Interviewer: The target is MLP-like protein 328 from Arabidopsis thaliana. Where is our nanobody predicted to bind?

Designer: Along a strand near the target's N-terminus, and against neighboring strands, loops and a helix.

Interviewer: The target sequence is: MATSGTYVTEVPLKGSAEKHYKRWRSENHLFPDAIGHHIQGVTIHDGEWDSHGAIKIWNYTCDGKPEVFKERREIDDENMAVTFRGLEGHVMEQLKVYDVIFQFIQKSPDDIICKITMIWEKQNDDMPEPSNYMKFVKSLAADMDDHVLKA

The starting nanobody, numbered sequentially along its chain, is: AVQLQASGGGFVQPGGSLRLSCAASGFTFSEYAMGWFRQAPGKEREFVSAISWSGDTTYYADSVKGRFTISRDNSKNTVYLQMNSLRAEDTATYYCAADEWIRYSSPKEYDYWGQGTQVTVSS

Co-folded model of the target and the binder:
């Protein structure tokens, strides 16, 4: 019986892995202007925008439903990866573990991938797997692409 | 309609090799992760291997690591499983599956499944 699991995918993006990484690592305040129908707000609960261990609160819309999510992030500059560890929010009513890793990998001078790894555990066997949240985070990465190229 | 057509199974002696193929149609193959699963009689279907849509990321069950290799050819809409050093415990029906991303622990959640191909390892 699968009460926990891991999802992995890759999203093709354009431009610089470093610029995309910086957006996700340090510049979450730009998300509402860039992809506002997905992300309506991001606020700092503890730390700074670019701090390892910072806690941020996200207001977002997933499947037409507004939700709130509080995460502590871990920064891995060597691998250009940021991990959002779930602390509180609508998703944590379904999951007792919800960690999402975004890693940016340069494939050629203008082609990158964002590797998304989602590590999860259900609150109980009756909860659905977090497929909708995986679809959501894929779309965030894909839709942010044009904004990073333009910035 | 979506079709996943697995082939390449057969009878082989222990220590032998087989290569399974799974030809896909009815969806955009290059956007999907692919997995191989197996089921022996009286047992639950178990994960064998998976590969990301790009082919850059692969995963293997501990029982097959080092012996099996997953690969894909997006120009042919086909995923492969090269099985070397086969053992009696590898005897099973092997199924290919497709989903928008790799799932390790939830075979029933994959979007599409093939009919399977039988692999029998016996002296």
């Amino acid at each position: 019986m699968a009460t926990s699991g891991t999802y992995v995918t890759e999203v093709p993006l354009k431009g610089s892995a470093e610029k995309h990484y910086k957006r996700w690592r340090s510049e979450n305040h730009l998300f509402p202007d860039a992809i506002g129908h997905h992300i309506q707000g991001v606020t700092i609960h503890d730390g700074e925008w670019d701090s390892h261990g910072a806690i941020k609160i996200w207001n977002y819309t997933c499947d037409g439903k507004p939700e709130v999510f509080k995460e502590r992030r871990e920064i891995d500059d060597e691998n250009m990866a940021v991990t959002f560890r779930g602390l509180e929010g609508h998703v944590m009513e379904q999951l007792k573990v919800y960690d999402v890793i975004f890693q940016f990998i340069q494939k050629s001078p203008d082609d990158i991938i964002c590797k998304i790894t989602m590590i999860w555990e259900k609150q109980n066997d009756d909860m659905p797997e977090p497929s909708n949240y995986m679809k959501f985070v894929k779309s965030l990465a894909a839709d942010m692409d044009d904004h990073v190229l333009k910035a | 309609a979506v079709q996943l057509q697995a082939s390449g199974g057969g009878f082989v002696q222990p220590g032998g090799s087989l290569r399974l193929s799974c030809a896909a149609s009815g969806f955009t193959f290059s956007e999907y992760a692919m997995g191989w699963f197996r089921q022996a009689p009286g047992k639950e279907r178990e994960f064998v291997s998976a590969i990301s849509w790009s082919g850059d990321t692969t995963y293997y069950a501990d029982s097959v690591k080092g012996r099996f290799t997953i690969s894909r050819d997006n120009s042919k809409n086909t995923v492969y499983l090269q099985m070397n050093s086969l053992r009696a415990e590898d005897t099973a029906t092997y199924y290919c599956a497709a989903d928008e991303w790799i799932r390790y622990s939830s075979p029933k959640e994959y979007d599409y499944w093939g009919q399977g191909t039988q692999v029998t390892v016996s002296s």

How is each mutant judged?

Designer: Against the template, the best design so far. Structures and outcomes alike come from computation, not from an assay.

Interviewer: Take the binder with tyrosine in place of Thr57, phenylalanine in place of Ile102 and histidine in place of Ser105.

Designer: Thr57 hydrogen-bonds to target Glu10, Ile102 pairs backbones with target Val8, and Ser105 grazes the target's N-terminus. The mutant comes out far behind in the prediction. It has no reliable placement, so contacts cannot explain why.

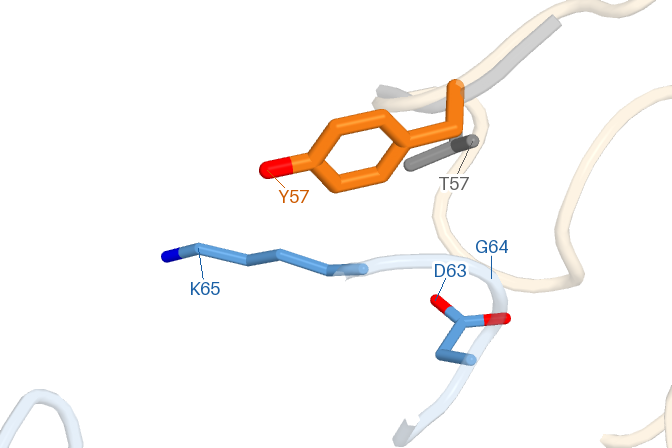
Tyrosine (orange) in place of Thr57 (gray), with the old binder overlaid on the new pose near target Asp63, Gly64 and Lys65 (blue). Throughout, dashed lines are the polar contacts of just the one model drawn; a bond that most other predictions lack is treated as absent in the text.

Interviewer: What about tyrosine in place of Glu109?

Designer: Glu109 rests against the similarly charged target Glu129. The mutation is predicted to destabilize the complex. Tyrosine still touches that residue, so removing the repulsion is apparently not enough.

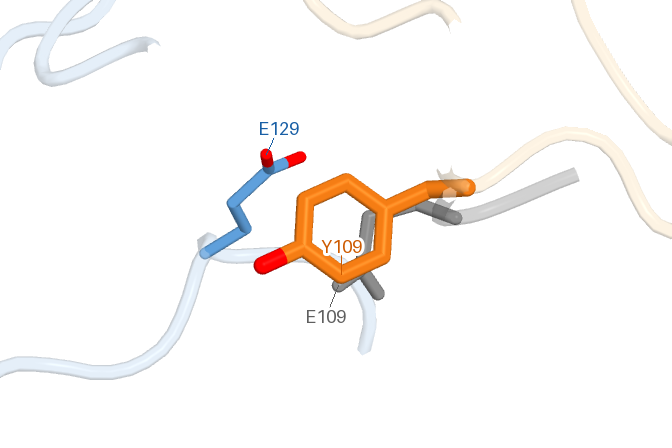
Tyrosine in place of Glu109, beside target Glu129.

Interviewer: And tyrosine in place of Trp53, lysine in place of Ser54, leucine in place of Trp101 and methionine in place of Ile102?

Designer: Trp53 and Ser54 hydrogen-bond to target Glu10. Beside Ile102's backbone pairing, Trp101 spans the target's strand (Tyr7, Thr9) and helix (Ser131, Met134, Lys135, Lys138). This mutant falls far behind in the prediction, without a dependable pose. Losing broad aromatic surfaces may contribute.

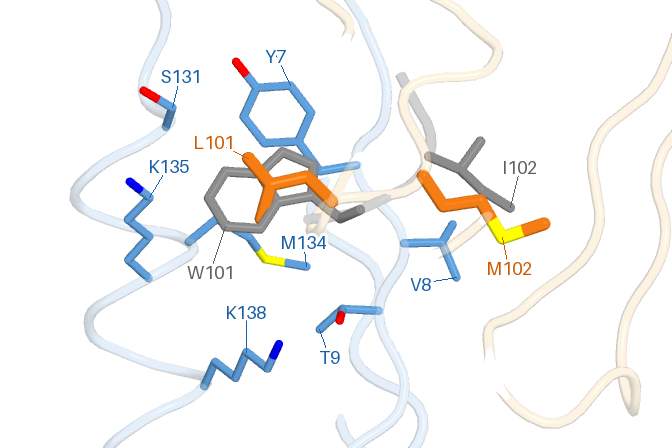
Leucine in place of Trp101 and methionine in place of Ile102, with target Tyr7, Val8 and Met134.

Interviewer: Consider tyrosine in place of Thr57, glycine in place of Ser105, threonine in place of Ser106 and aspartate in place of Lys108.

Designer: Thr57 and Ser106 hydrogen-bond to target Glu10 and Glu129 respectively; Ser105 makes only glancing contact, and Lys108 nothing steady. The set is predicted to stabilize the complex greatly and becomes the template. Tyr57 lies against target Glu10, Ile113 and Lys115, and binder Ser54 gains a backbone hydrogen bond to that glutamate. The wider packing may help, though no mutation is isolated.

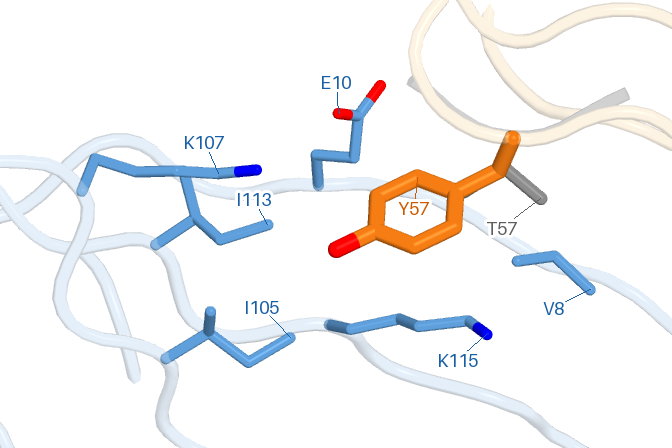
Tyrosine in place of Thr57, among target Glu10, Ile113 and Lys115.

Interviewer: What of glutamate in place of Asp56, threonine in place of Tyr57 and glutamate in place of Asp111?

Designer: Asp56 forms a salt bridge with target Lys107, Tyr57 provides that packing, and Asp111 has no steady contact. The mutant probably comes out behind in the prediction. Glu56 keeps the bridge and Thr57 bonds to target Glu10, but binder Ser54, Tyr59 and Arg103 each lose a hydrogen bond, which may matter.

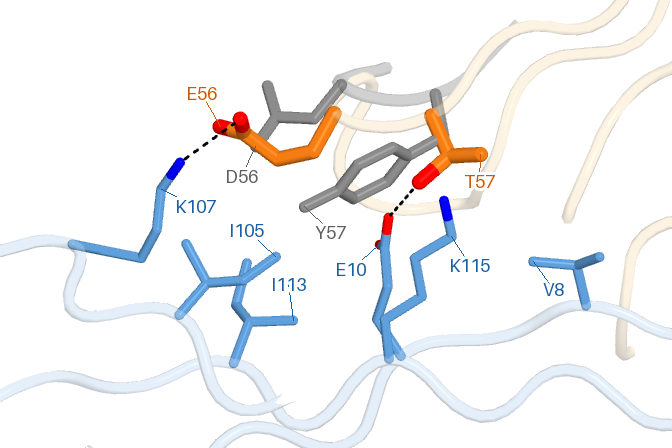
Threonine in place of Tyr57 and glutamate in place of Asp56, near target Glu10, Lys107 and Ile113.

Interviewer: Next, arginine in place of Ser54, glutamine in place of Trp101, histidine in place of Thr106 and arginine in place of Asp108?

Designer: Ser54 holds target Glu10, Trp101 bridges strand and helix, and the other two only skim the target. The prediction puts this mutant far behind, with its placement uncertain. Polar glutamine may be a poor substitute for the large ring, but the other mutations could also be responsible.

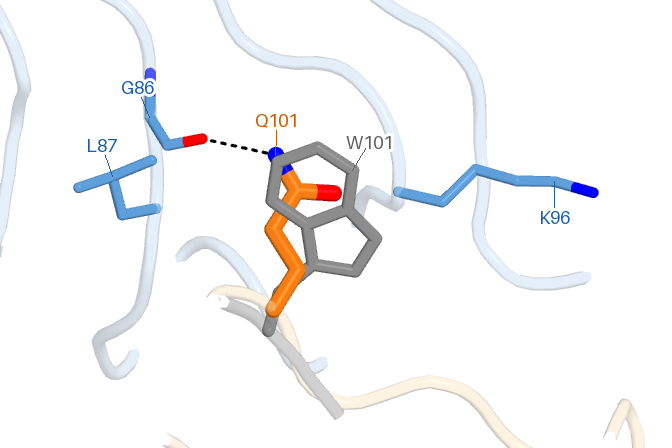
Glutamine in place of Trp101, with the old binder overlaid on the new pose near target Gly86, Leu87 and Lys96.

Interviewer: How about histidine in place of Trp53, valine in place of Tyr57, phenylalanine in place of Trp101 and histidine in place of Asp108?

Designer: Trp53 covers target Glu10 and Pro12, Tyr57 and Trp101 pack as before, and Asp108 brushes target Glu129. These mutations are predicted to destabilize the complex. His53 shifts to target Thr9, Val57 touches only target Lys115, and Phe101 misses target Lys135 and Lys138. The smaller side chains probably cover the site less well, although binder Glu100 gains a salt bridge to target Lys135.

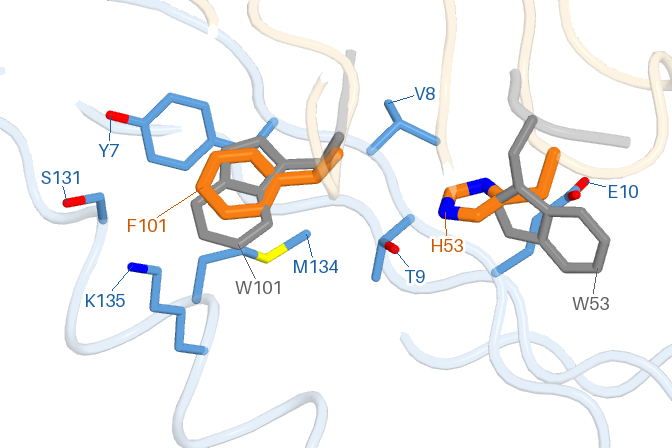
Phenylalanine in place of Trp101 and histidine in place of Trp53, with target Tyr7, Thr9, Glu10 and Met134.

Interviewer: And threonine in place of Tyr57, arginine in place of Ala98, leucine in place of Tyr104 and serine in place of Thr106?

Designer: Tyr57 covers its patch around target Ile113, Ala98 has no steady contact, Tyr104 pairs backbones with target Thr6, and Thr106 grazes target Ser4. This mutant comes out ahead in the prediction and is the new template. Leu104 keeps the pairing, and Thr57 again bonds to target Glu10. The contacts leave the gain unexplained, but tyrosine at 57 appears dispensable.

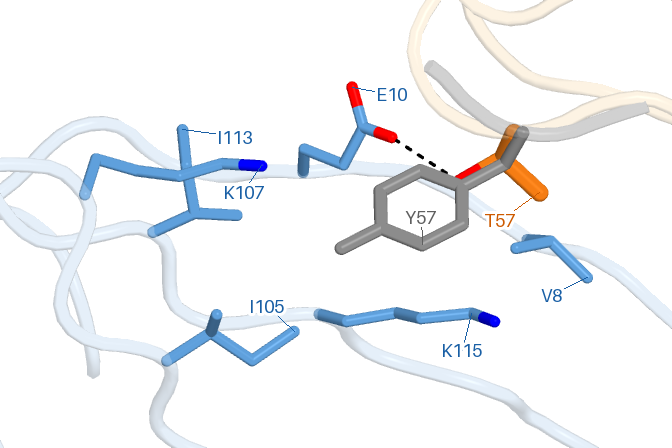
Threonine in place of Tyr57, near target Glu10, Ile113 and Lys115.

Interviewer: Take alanine in place of Arg98, leucine in place of Pro107 and phenylalanine in place of Tyr110.

Designer: None of the old residues steadily touches the target. In the prediction, the mutant probably falls behind. The replacements make no steady contact either, but binder Arg103 loses its salt bridge to target Glu129, perhaps through altered loop shape.

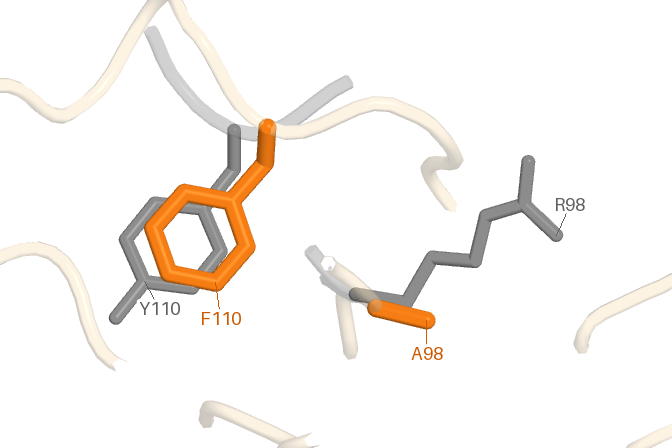
Alanine in place of Arg98 and phenylalanine in place of Tyr110, with no target residue nearby.

Interviewer: What about tyrosine in place of Asp56, serine in place of Glu100 and glutamine in place of Leu104?

Designer: Asp56 bridges to target Lys107, Glu100 skims target Thr9 and Lys135, and Leu104 pairs with target Thr6. The set is predicted to destabilize the complex severely. Gln104 preserves the pairing, while Tyr56 trades the salt bridge for packing against target Glu10 and Ile105, a plausible cost.

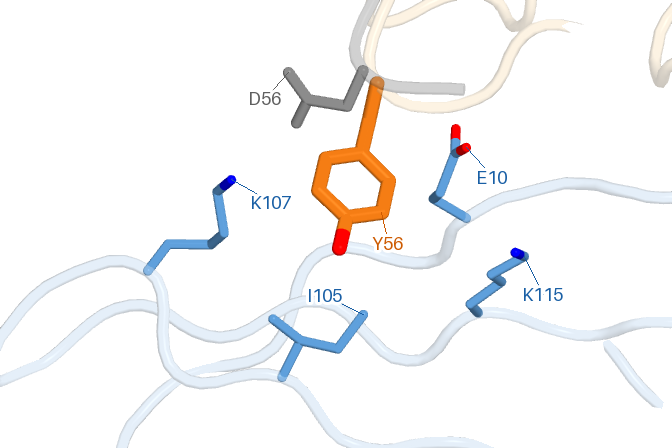
Tyrosine in place of Asp56, with target Glu10, Ile105 and Lys107.

Interviewer: Then tyrosine in place of Ser52, glutamine in place of Ser54 and asparagine in place of Arg103?

Designer: Both serines hydrogen-bond to target Glu10, and Arg103 engages target Tyr7 and Glu129. The mutant lands far behind in the prediction and cannot be placed reliably. Crowding at target Glu10 and losing arginine's charge are both possible causes.

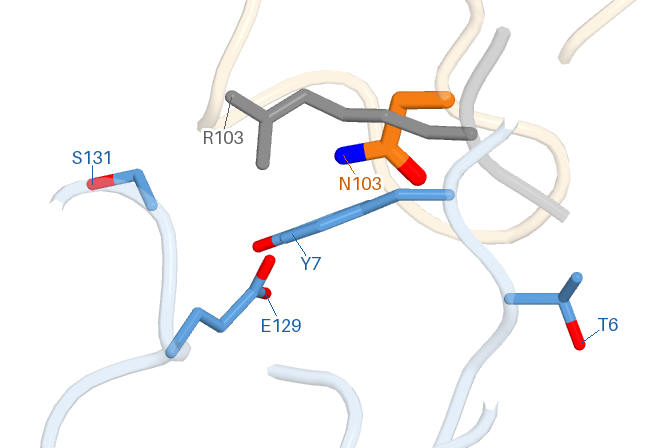
Asparagine in place of Arg103, with target Tyr7, Glu129 and Ser131.

Interviewer: Consider aspartate in place of Ser30, alanine in place of Arg98, tryptophan in place of Pro107 and glutamine in place of Glu109.

Designer: Only Glu109 has steady contacts, with target Met1 and Glu129. The combination is predicted to stabilize the complex and becomes the template. Gln109 just brushes target Glu129, and the others remain without steady partners. Reduced repulsion might help, but tyrosine also removes that charge and falls behind, so side-chain shape or the accompanying mutations probably matter.

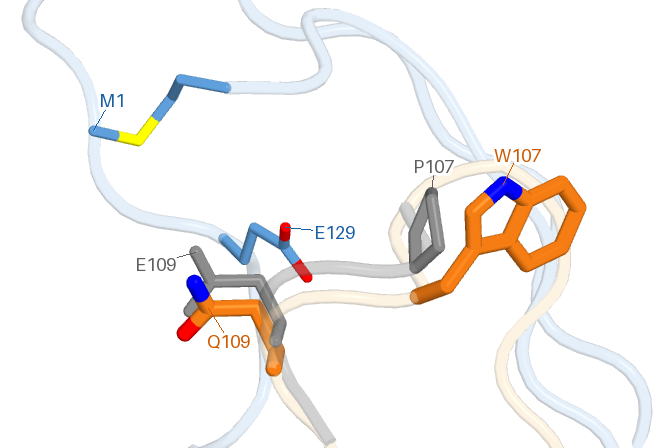
Glutamine in place of Glu109 and tryptophan in place of Pro107, with target Met1 and Glu129.

Interviewer: And tryptophan in place of Ile102?

Designer: Ile102 pairs backbones with target Val8 and rests against it. This mutation alone leaves the design far behind in the prediction, with no trustworthy pose. The bulky ring probably obstructs strand pairing.

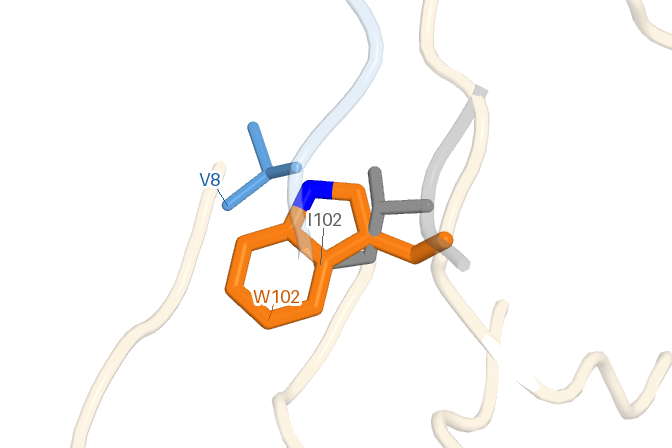
Tryptophan in place of Ile102, with target Val8.

Interviewer: What of glutamate in place of Asp111?

Designer: Asp111 has no steady target partner. The mutant comes out about level in the prediction, so the template stays. Binder Ser54 gains a backbone hydrogen bond to target Glu10, but Glu111 remains off the interface with the same charge, which may explain the tie.

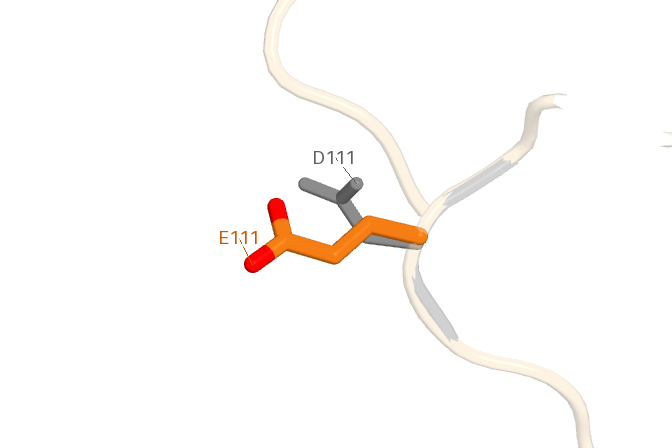
Glutamate in place of Asp111, with no target residue nearby.

Interviewer: Which design is best overall?

Designer: The current template, far ahead of the start in the prediction and with a confidently modelled interface. It carries Asp30, Leu104, Gly105, Trp107, Asp108 and Gln109: AVQLQASGGGFVQPGGSLRLSCAASGFTFDEYAMGWFRQAPGKEREFVSAISWSGDTTYYADSVKGRFTISRDNSKNTVYLQMNSLRAEDTATYYCAADEWIRLGSWDQYDYWGQGTQVTVSS

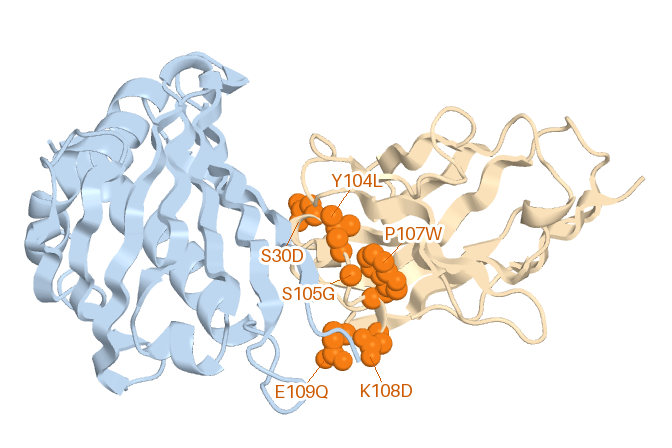
The final complex, with the target pale blue, the binder pale orange and the changed side chains as orange spheres.

Interviewer: So what does this target want from a binder?

Designer: In CDR2, the predictions favor small hydroxyl side chains at 52 and 54 around target Glu10, tryptophan at 53, and an acid at 56 facing target Lys107. Position 57 accepts threonine or tyrosine.

In CDR3, they favor tryptophan at 101 across strand and helix, isoleucine at 102 and leucine or tyrosine at 104 pairing with the target strand, and arginine at 103 reaching target Tyr7 and Glu129.

They disfavor tryptophan at 102 and tyrosine at 109. Less certainly, since those mutations come in groups, they disfavor shrinking Trp53 or Trp101, enlarging Ser52 or Ser54, and removing the charge at 56 or 103.